# Substitutions in a nanobody directed at a response regulator

The nanobody covered a largely hydrophobic patch of strands and loops on its target, a response regulator transcription factor from Eubacteriales. The target sequence may represent a single domain.

Target: MLKQRIKAVLRRTNLVDNELFVYEDITIDFNKMDVKKNGITIKLTAKEYRLLELLVKNSGQVLTRRTIPEKLWDTDGNFVDENALNVNIRRLRKKIEDDSKNPKYIITVFSIGYTWGKTS

Starting nanobody: EVQLVESGGGLVQPGGSLRLSCAASGRTSGVIAVGWFRQAPGKGRELVASIVTSNGVTYYPDSVEGRFTISRDNAKRMVYLQMNSLRAEDTAVYYCAAMEIIGGGKTKYYWGQGTQVTVSS

In silico complex, binder last:
Amino acid sequence: MLKQRIKAVLRRTNLVDNELFVYEDITIDFNKMDVKKNGITIKLTAKEYRLLELLVKNSGQVLTRRTIPEKLWDTDGNFVDENALNVNIRRLRKKIEDDSKNPKYIITVFSIGYTWGKTS
Amino acid sequence: EVQLVESGGGLVQPGGSLRLSCAASGRTSGVIAVGWFRQAPGKGRELVASIVTSNGVTYYPDSVEGRFTISRDNAKRMVYLQMNSLRAEDTAVYYCAAMEIIGGGKTKYYWGQGTQVTVSS
Repeated sequence: MLKQRIKAVLRRTNLVDNELFVYEDITIDFNKMDVKKNGITIKLTAKEYRLLELLVKNSGQVLTRRTIPEKLWDTDGNFVDENALNVNIRRLRKKIEDDSKNPKYIITVFSIGYTWGKTS
Repeated sequence: EVQLVESGGGLVQPGGSLRLSCAASGRTSGVIAVGWFRQAPGKGRELVASIVTSNGVTYYPDSVEGRFTISRDNAKRMVYLQMNSLRAEDTAVYYCAAMEIIGGGKTKYYWGQGTQVTVSS
């Protein structure tokens, strides 16, 4: 009883981070760092998860090849350069896209960077 | 349906400057990025500058950073490429490009016809 009242107040004040992201067949629980495709948990490396999280939390924005490594630098002491970025994008697409050659979630914007493929 | 028309190409001496223009027309509301690409004879197309429409963030590869500047005038629907300290290796056909995300995560690309830039003594 008390725990549920506290949770309700925290939700109204946006103090509790228990967000689920749901978009088409992708579900992300940010608190558990759990990713599901079509209801099935998919295993991501720490780098793949952080990259997915970054793209999703910046949905509607294009993140540049320069900006993505800069934002990921402080996550766990790992630096992601442009070559590592390309590898991790390819690996992430193989896990979340229906057809990695025709992506709908992780969209390449020319040579500049990537965006999450949601539009209104 | 976005239409792009480049202008401003020409012959210039090494060390010189040139400003390219890209006029956009049609329905541009879905365009998320505009870029300048170049293609030298016998080479693939490479990005030389781009700008994101939602927040104005720009990008340049190392080969042109500090020499090229992309900018835009939203009121005129224009995107510009200011090219300074030009070198012979900058000789190429320059293309303006726009990227649109249409529903369902699908993408569409629009290209201009290109404008020739020749850097020669």

At the outset, binder A33, F37, A97, M99 and Y109 surrounded target F110, while CDR2 lay against target V62 and I112. Numbering is sequential along each chain, without an antibody scheme. All structures, and all verdicts on whether binding rose, fell or held, came from computation rather than measurement. Each candidate was made from and compared with the template, the best design up to that point. Substitutions always refer to the binder.

## A33D and A97L

A33 in CDR1 and A97 in CDR3 both packed against target F110. With aspartate and leucine in their places, the candidate ranked far worse and had no reliable pose. A buried charge, extra bulk or both may have disrupted the space around the ring.

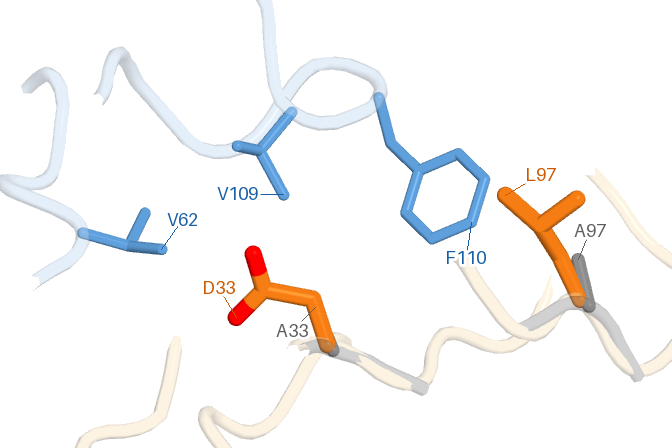
A33D and A97L laid onto the template's pose near target V62, V109 and F110, with old side chains gray, new ones orange and target residues blue. Dashes in these pictures mark polar contacts in a single prediction; the text follows the consensus of the predictions, so the two can differ.

## A98G and Y109N

In CDR3, A98 grazed target F110 and Y109 packed on it. Predicted binding was essentially unchanged, and the template stayed. G98 and N109 both touched F110 only lightly, suggesting that the tyrosine's packing was dispensable.

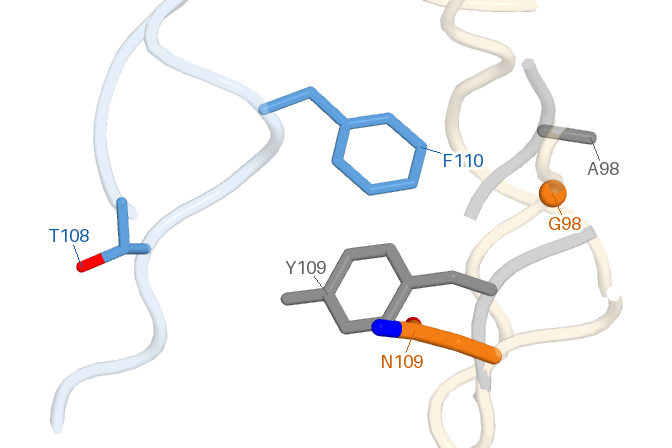
Y109N and A98G beside target T108 and F110.

## N55G and A98N

N55 in CDR2 brushed target Q61, as A98 did target F110. This pair ranked worse. G55 had no persistent contact and N98 remained marginal, although binder L47 gained packing on F110. The contacts did not clearly explain the decline.

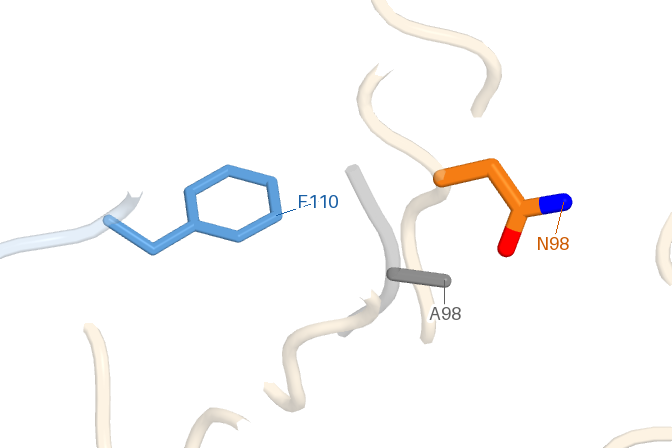
A98N beside target F110.

## V57A and Y109N

V57 in CDR2 barely reached target T64, while Y109 rested on target F110. Predicted binding was stronger, and this candidate became the template. A57 skimmed target T64 and I112, and N109 packed on F110. Binder I32 gained packing on target V62 and binder L47 on F110, while binder S50 lost its packing on I112. Since Y109N had appeared in a neutral pair, the smaller residue at 57 may have helped the loop settle, though it was not tested alone.

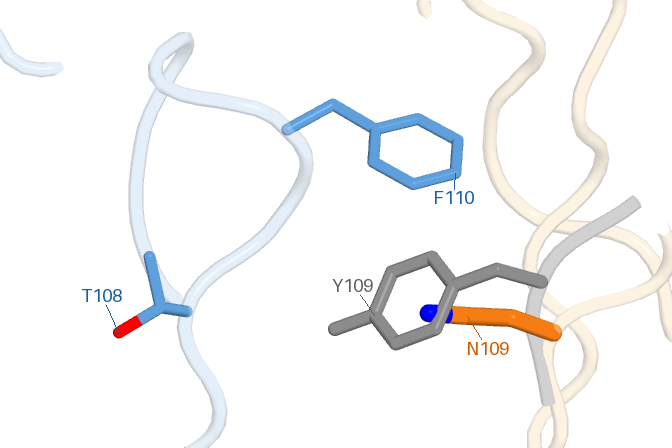
Y109N beside target T108 and F110.

## A57N and G105R

A57 lay at the edge of target T64 and I112, and G105 in CDR3 formed a backbone-to-backbone hydrogen bond with target G117. The candidate ranked far worse, with no dependable placement. Glycine permits backbone angles that other residues resist, so arginine may have disturbed that bond; A57N could also have contributed.

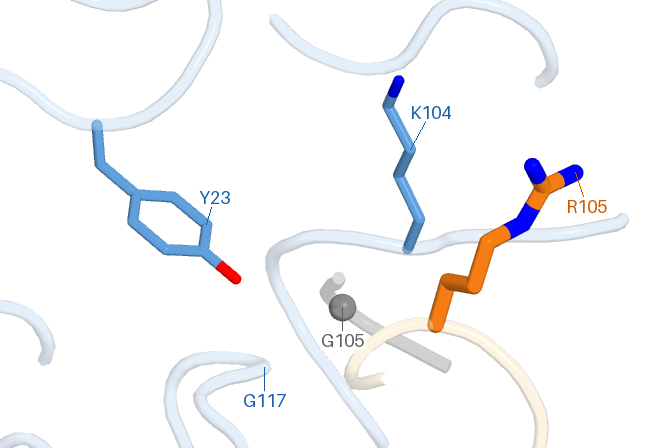
G105R near target Y23, K104 and G117.

## S50D and G103I

S50 in CDR2 hydrogen-bonded to the backbone of target F110, and G103 in CDR3 just reached target T119. Predicted binding became far weaker, and the pose was uncertain. Aspartate would bring charge into a tight site and cannot donate a hydrogen bond as serine can, although isoleucine might also have strained CDR3.

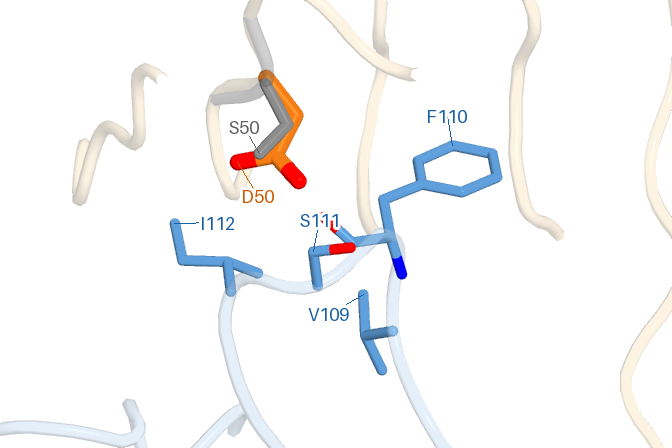
S50D laid onto the template's pose near target V109, F110, S111 and I112.

## V52L and G103S

V52 in CDR2 packed on target V62 and I112, whereas G103 had little contact with target T119. The candidate ranked better, and both substitutions were carried forward. L52 kept the same partners and S103 had no stable contact. Binder S50 gained packing on target F110 and binder I101 on target I107, while binder I32 lost its packing on V62. Leucine plausibly filled the hydrophobic surface more fully, but an indirect effect of serine remained possible.

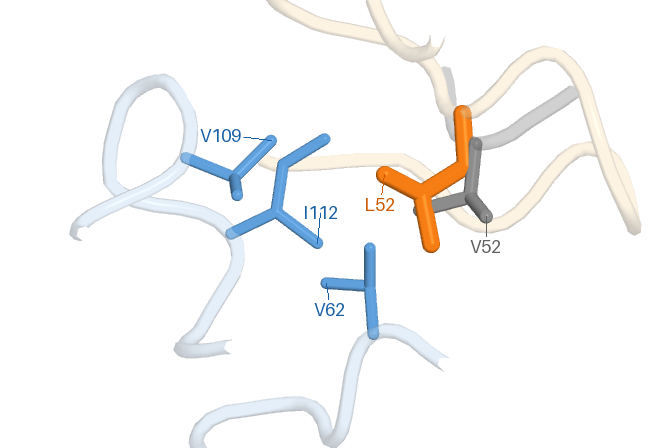
V52L beside target V62, V109 and I112.

## S50Q and I101L

Besides its backbone hydrogen bond to target F110, S50 packed on that residue and target I112. I101 in CDR3 lay on target I107 and T119. The result was far weaker predicted binding, without a credible pose. Glutamine was probably too long for the serine's niche, though leucine's different branching could also have mattered.

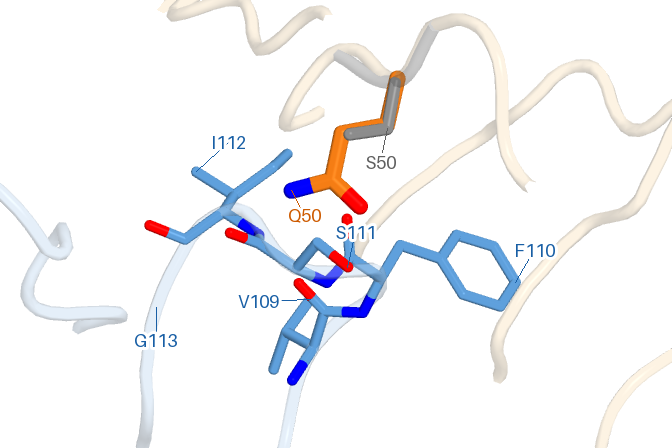
S50Q laid onto the template's pose near target V109, F110, S111 and I112.

## T107E and N109Y

In CDR3, T107 packed on target I107 and N109 on target F110. The ranking hardly moved, so the template was retained. E107 and the restored Y109 kept those contacts, suggesting that both positions accepted varied chemistry.

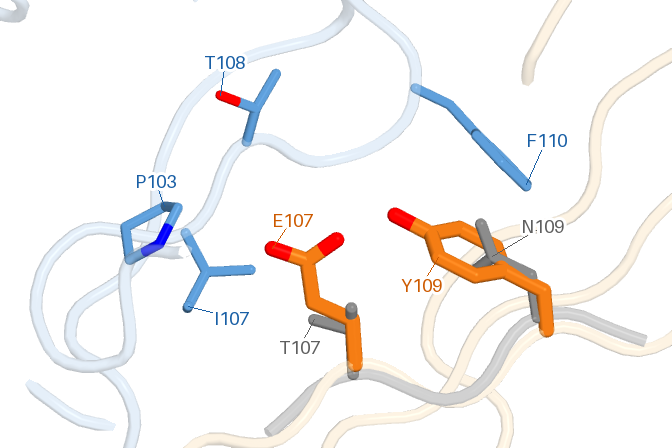
T107E and N109Y near target P103, I107, T108 and F110.

## G56D, A98G and T107V

G56 in CDR2 had no lasting target contact, A98 grazed target F110, and T107 packed on target I107. Together these substitutions gave stronger predicted binding and a new template. D56 stayed clear of the target, G98 remained marginal, and V107 packed on I107. Binder G105 regained its backbone bond with target G117, while binder A97 and N109 ceased packing on F110. Exchanging threonine's hydroxyl for a methyl may have suited the nonpolar partner, but no single substitution could be credited.

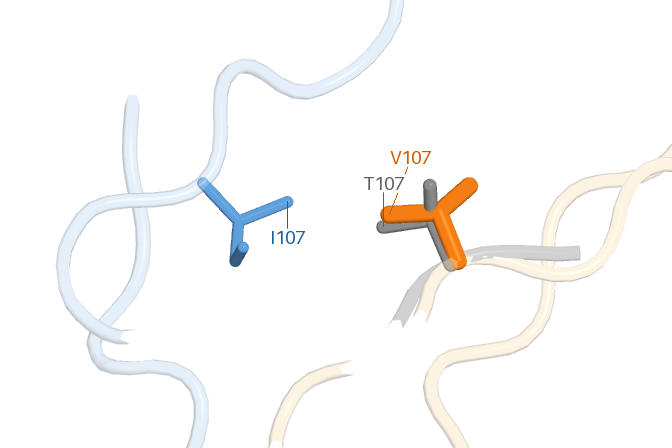
T107V beside target I107.

## A57L and N109H

A57 made glancing contact with target T64 and I112, as N109 now did with target F110. This candidate ranked worse. H109 packed on F110, while L57 came no closer to its neighbors. Added contact with the ring was evidently insufficient, and bulk at 57 may have been unfavorable.

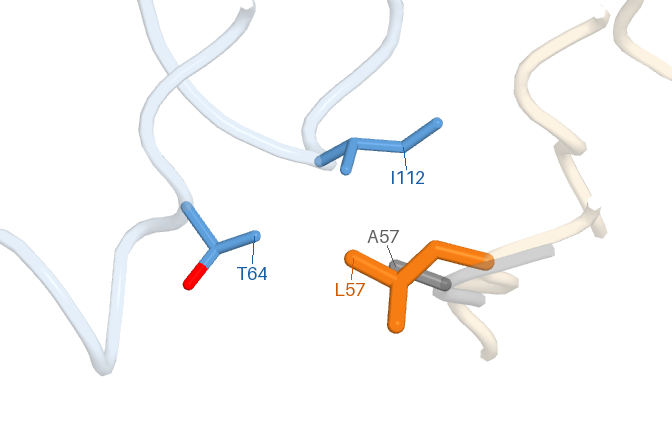
A57L beside target T64 and I112.

## L52P, G98I and G104S

L52 packed on target V62 and I112. G98 brushed target F110, and G104 in CDR3 skimmed target Y23, E24 and K104. Predicted binding was far weaker. P52 and I98 kept their predecessors' contacts, S104 grazed only K104, and binder I101 lost its packing on target I107. Introducing proline and removing both glycines may have distorted the loops.

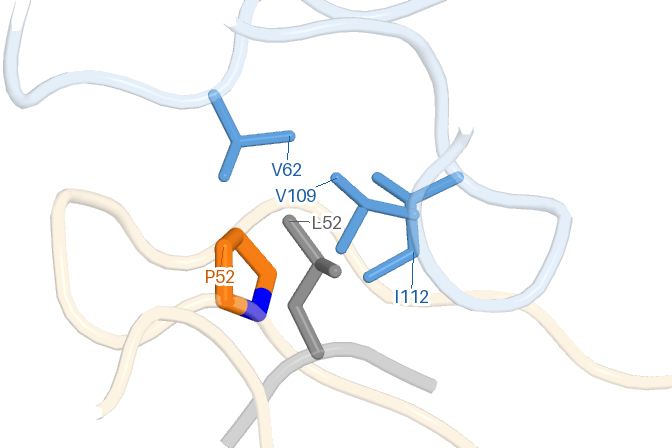
L52P beside target V62, V109 and I112.

## A57S, I101W and G105D

A57 lightly touched target T64 and I112, I101 packed on target I107 and T119, and G105 bonded to the backbone of target G117. The candidate ranked far worse and could not be placed reliably. Tryptophan's bulk or the loss of glycine may have dislodged CDR3; the role of S57 was unresolved.

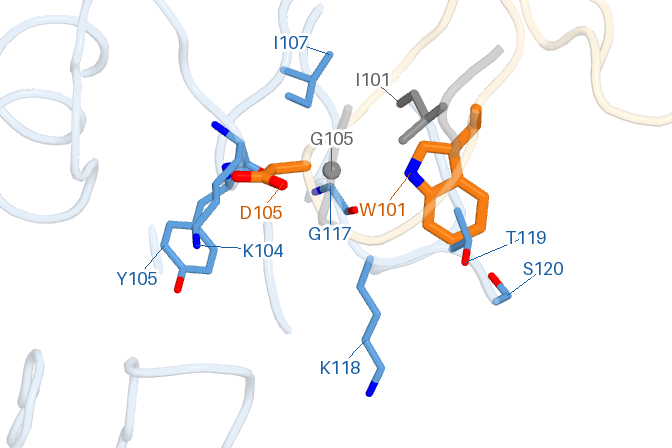
I101W and G105D laid onto the template's pose near target K104, I107, G117 and T119.

## M99G and I102L

In CDR3, M99 packed on target V109 and F110, while I102 scarcely met target T119. Far weaker predicted binding followed, with no clear pose. Removing methionine's side chain probably left a hydrophobic gap, a likelier cause than the conservative change at 102.

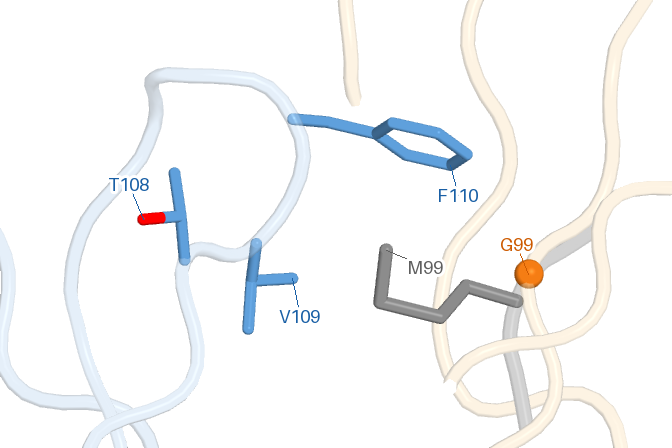
M99G beside target T108, V109 and F110.

## S50G, L52I and A57L

In CDR2, S50 bonded to target F110 and packed on it and target I112. L52 lay on target V62 and I112, and A57 grazed target T64 and I112. The combination ranked far worse. G50 lost the bond and only brushed I112, I52 kept its partners, and L57 packed on T64.

Binder L47 shifted from F110 to target S111, and binder I32 and Y59 lost packing on target V109 and S111, respectively. Binder E65 formed a salt bridge with target R66, and binder A97 packed on F110. These gains apparently did not offset a rearrangement that may have begun with the missing serine.

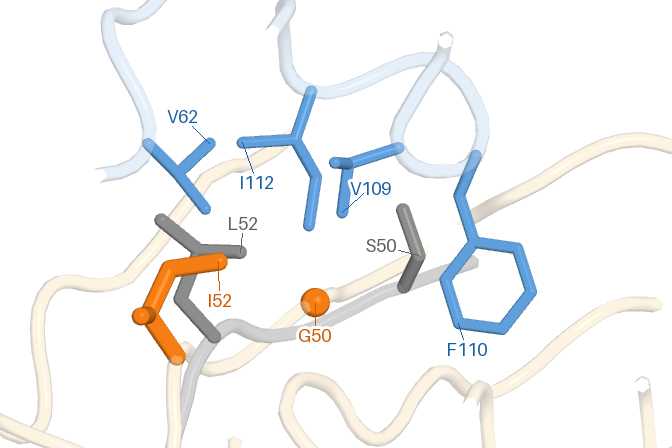
L52I and S50G near target V62, V109, F110 and I112.

## A33I and I102S

A33 packed on target F110, and I102 made slight contact with target T119. Predicted binding was much weaker. I33 reached target V109, F110 and I112, and S102 brushed target K118, but binder S50 lost its hydrogen bond and its packing on F110 and I112. The larger residue at 33 seemingly gained contacts by crowding out the serine.

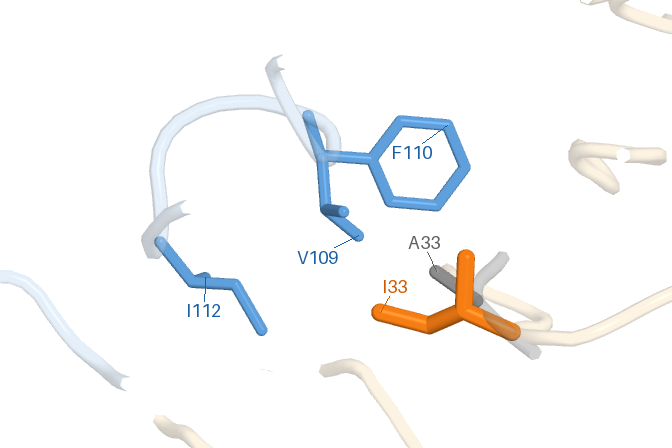
A33I beside target V109, F110 and I112.

## Y59T and M99Y

Y59 in CDR2 packed on target S111 and I112, and M99 on target V109 and F110. The candidate ranked far worse, with no trustworthy pose. Threonine may have been too short to replace the ring, and tyrosine too rigid to fit where methionine had.

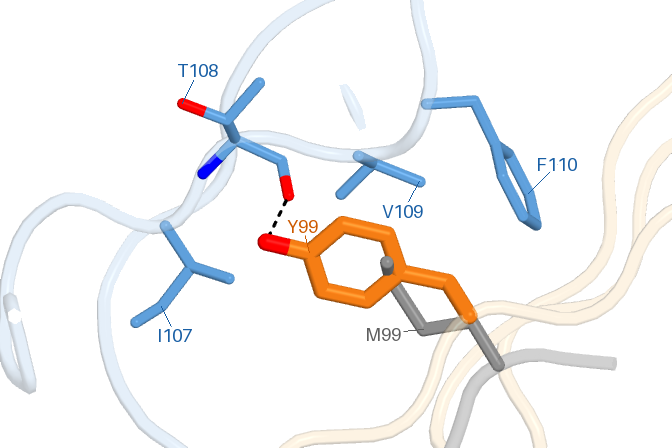
M99Y near target I107, T108, V109 and F110.

## The final design and the target's preferences

The best design overall carried V52L, G56D, V57A, A98G, G103S, T107V and Y109N. It ranked far better than the starting nanobody, and its interface was predicted with confidence.

Final nanobody: EVQLVESGGGLVQPGGSLRLSCAASGRTSGVIAVGWFRQAPGKGRELVASILTSNDATYYPDSVEGRFTISRDNAKRMVYLQMNSLRAEDTAVYYCAGMEIISGGKVKNYWGQGTQVTVSS

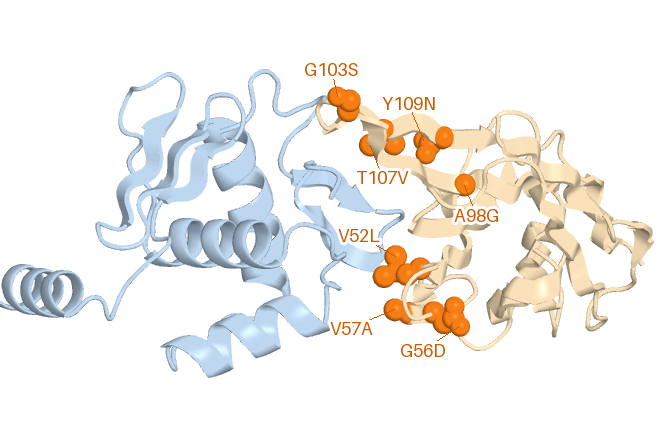
The final complex, with the target pale blue, the binder pale orange and side chains that differ from the start shown as orange spheres.

The predictions favored a close hydrophobic enclosure for target F110, built from binder F37, L47, a small A33 and a flexible M99, with I32 and M99 covering target V109. They also favored a compact hydrogen-bonding serine at binder position 50. On one flank, binder L52 covered target V62 and I112, and Y59 covered target S111 and I112. On the other, aliphatic binder I101 and V107 met target I107, while glycine at binder position 105 allowed a backbone bond to target G117.

Because substitutions were tested in groups, these preferences remained inferences. Binder positions 107 and 109 appeared fairly tolerant. The predictions argued against charge or bulk at binder positions 33 and 50, removal of the side chain at 50 or 99, a ring at 99 or 101, proline at 52, larger residues at 57 and replacement of G105. Added contacts were not favored when they came at the expense of the fit around target F110.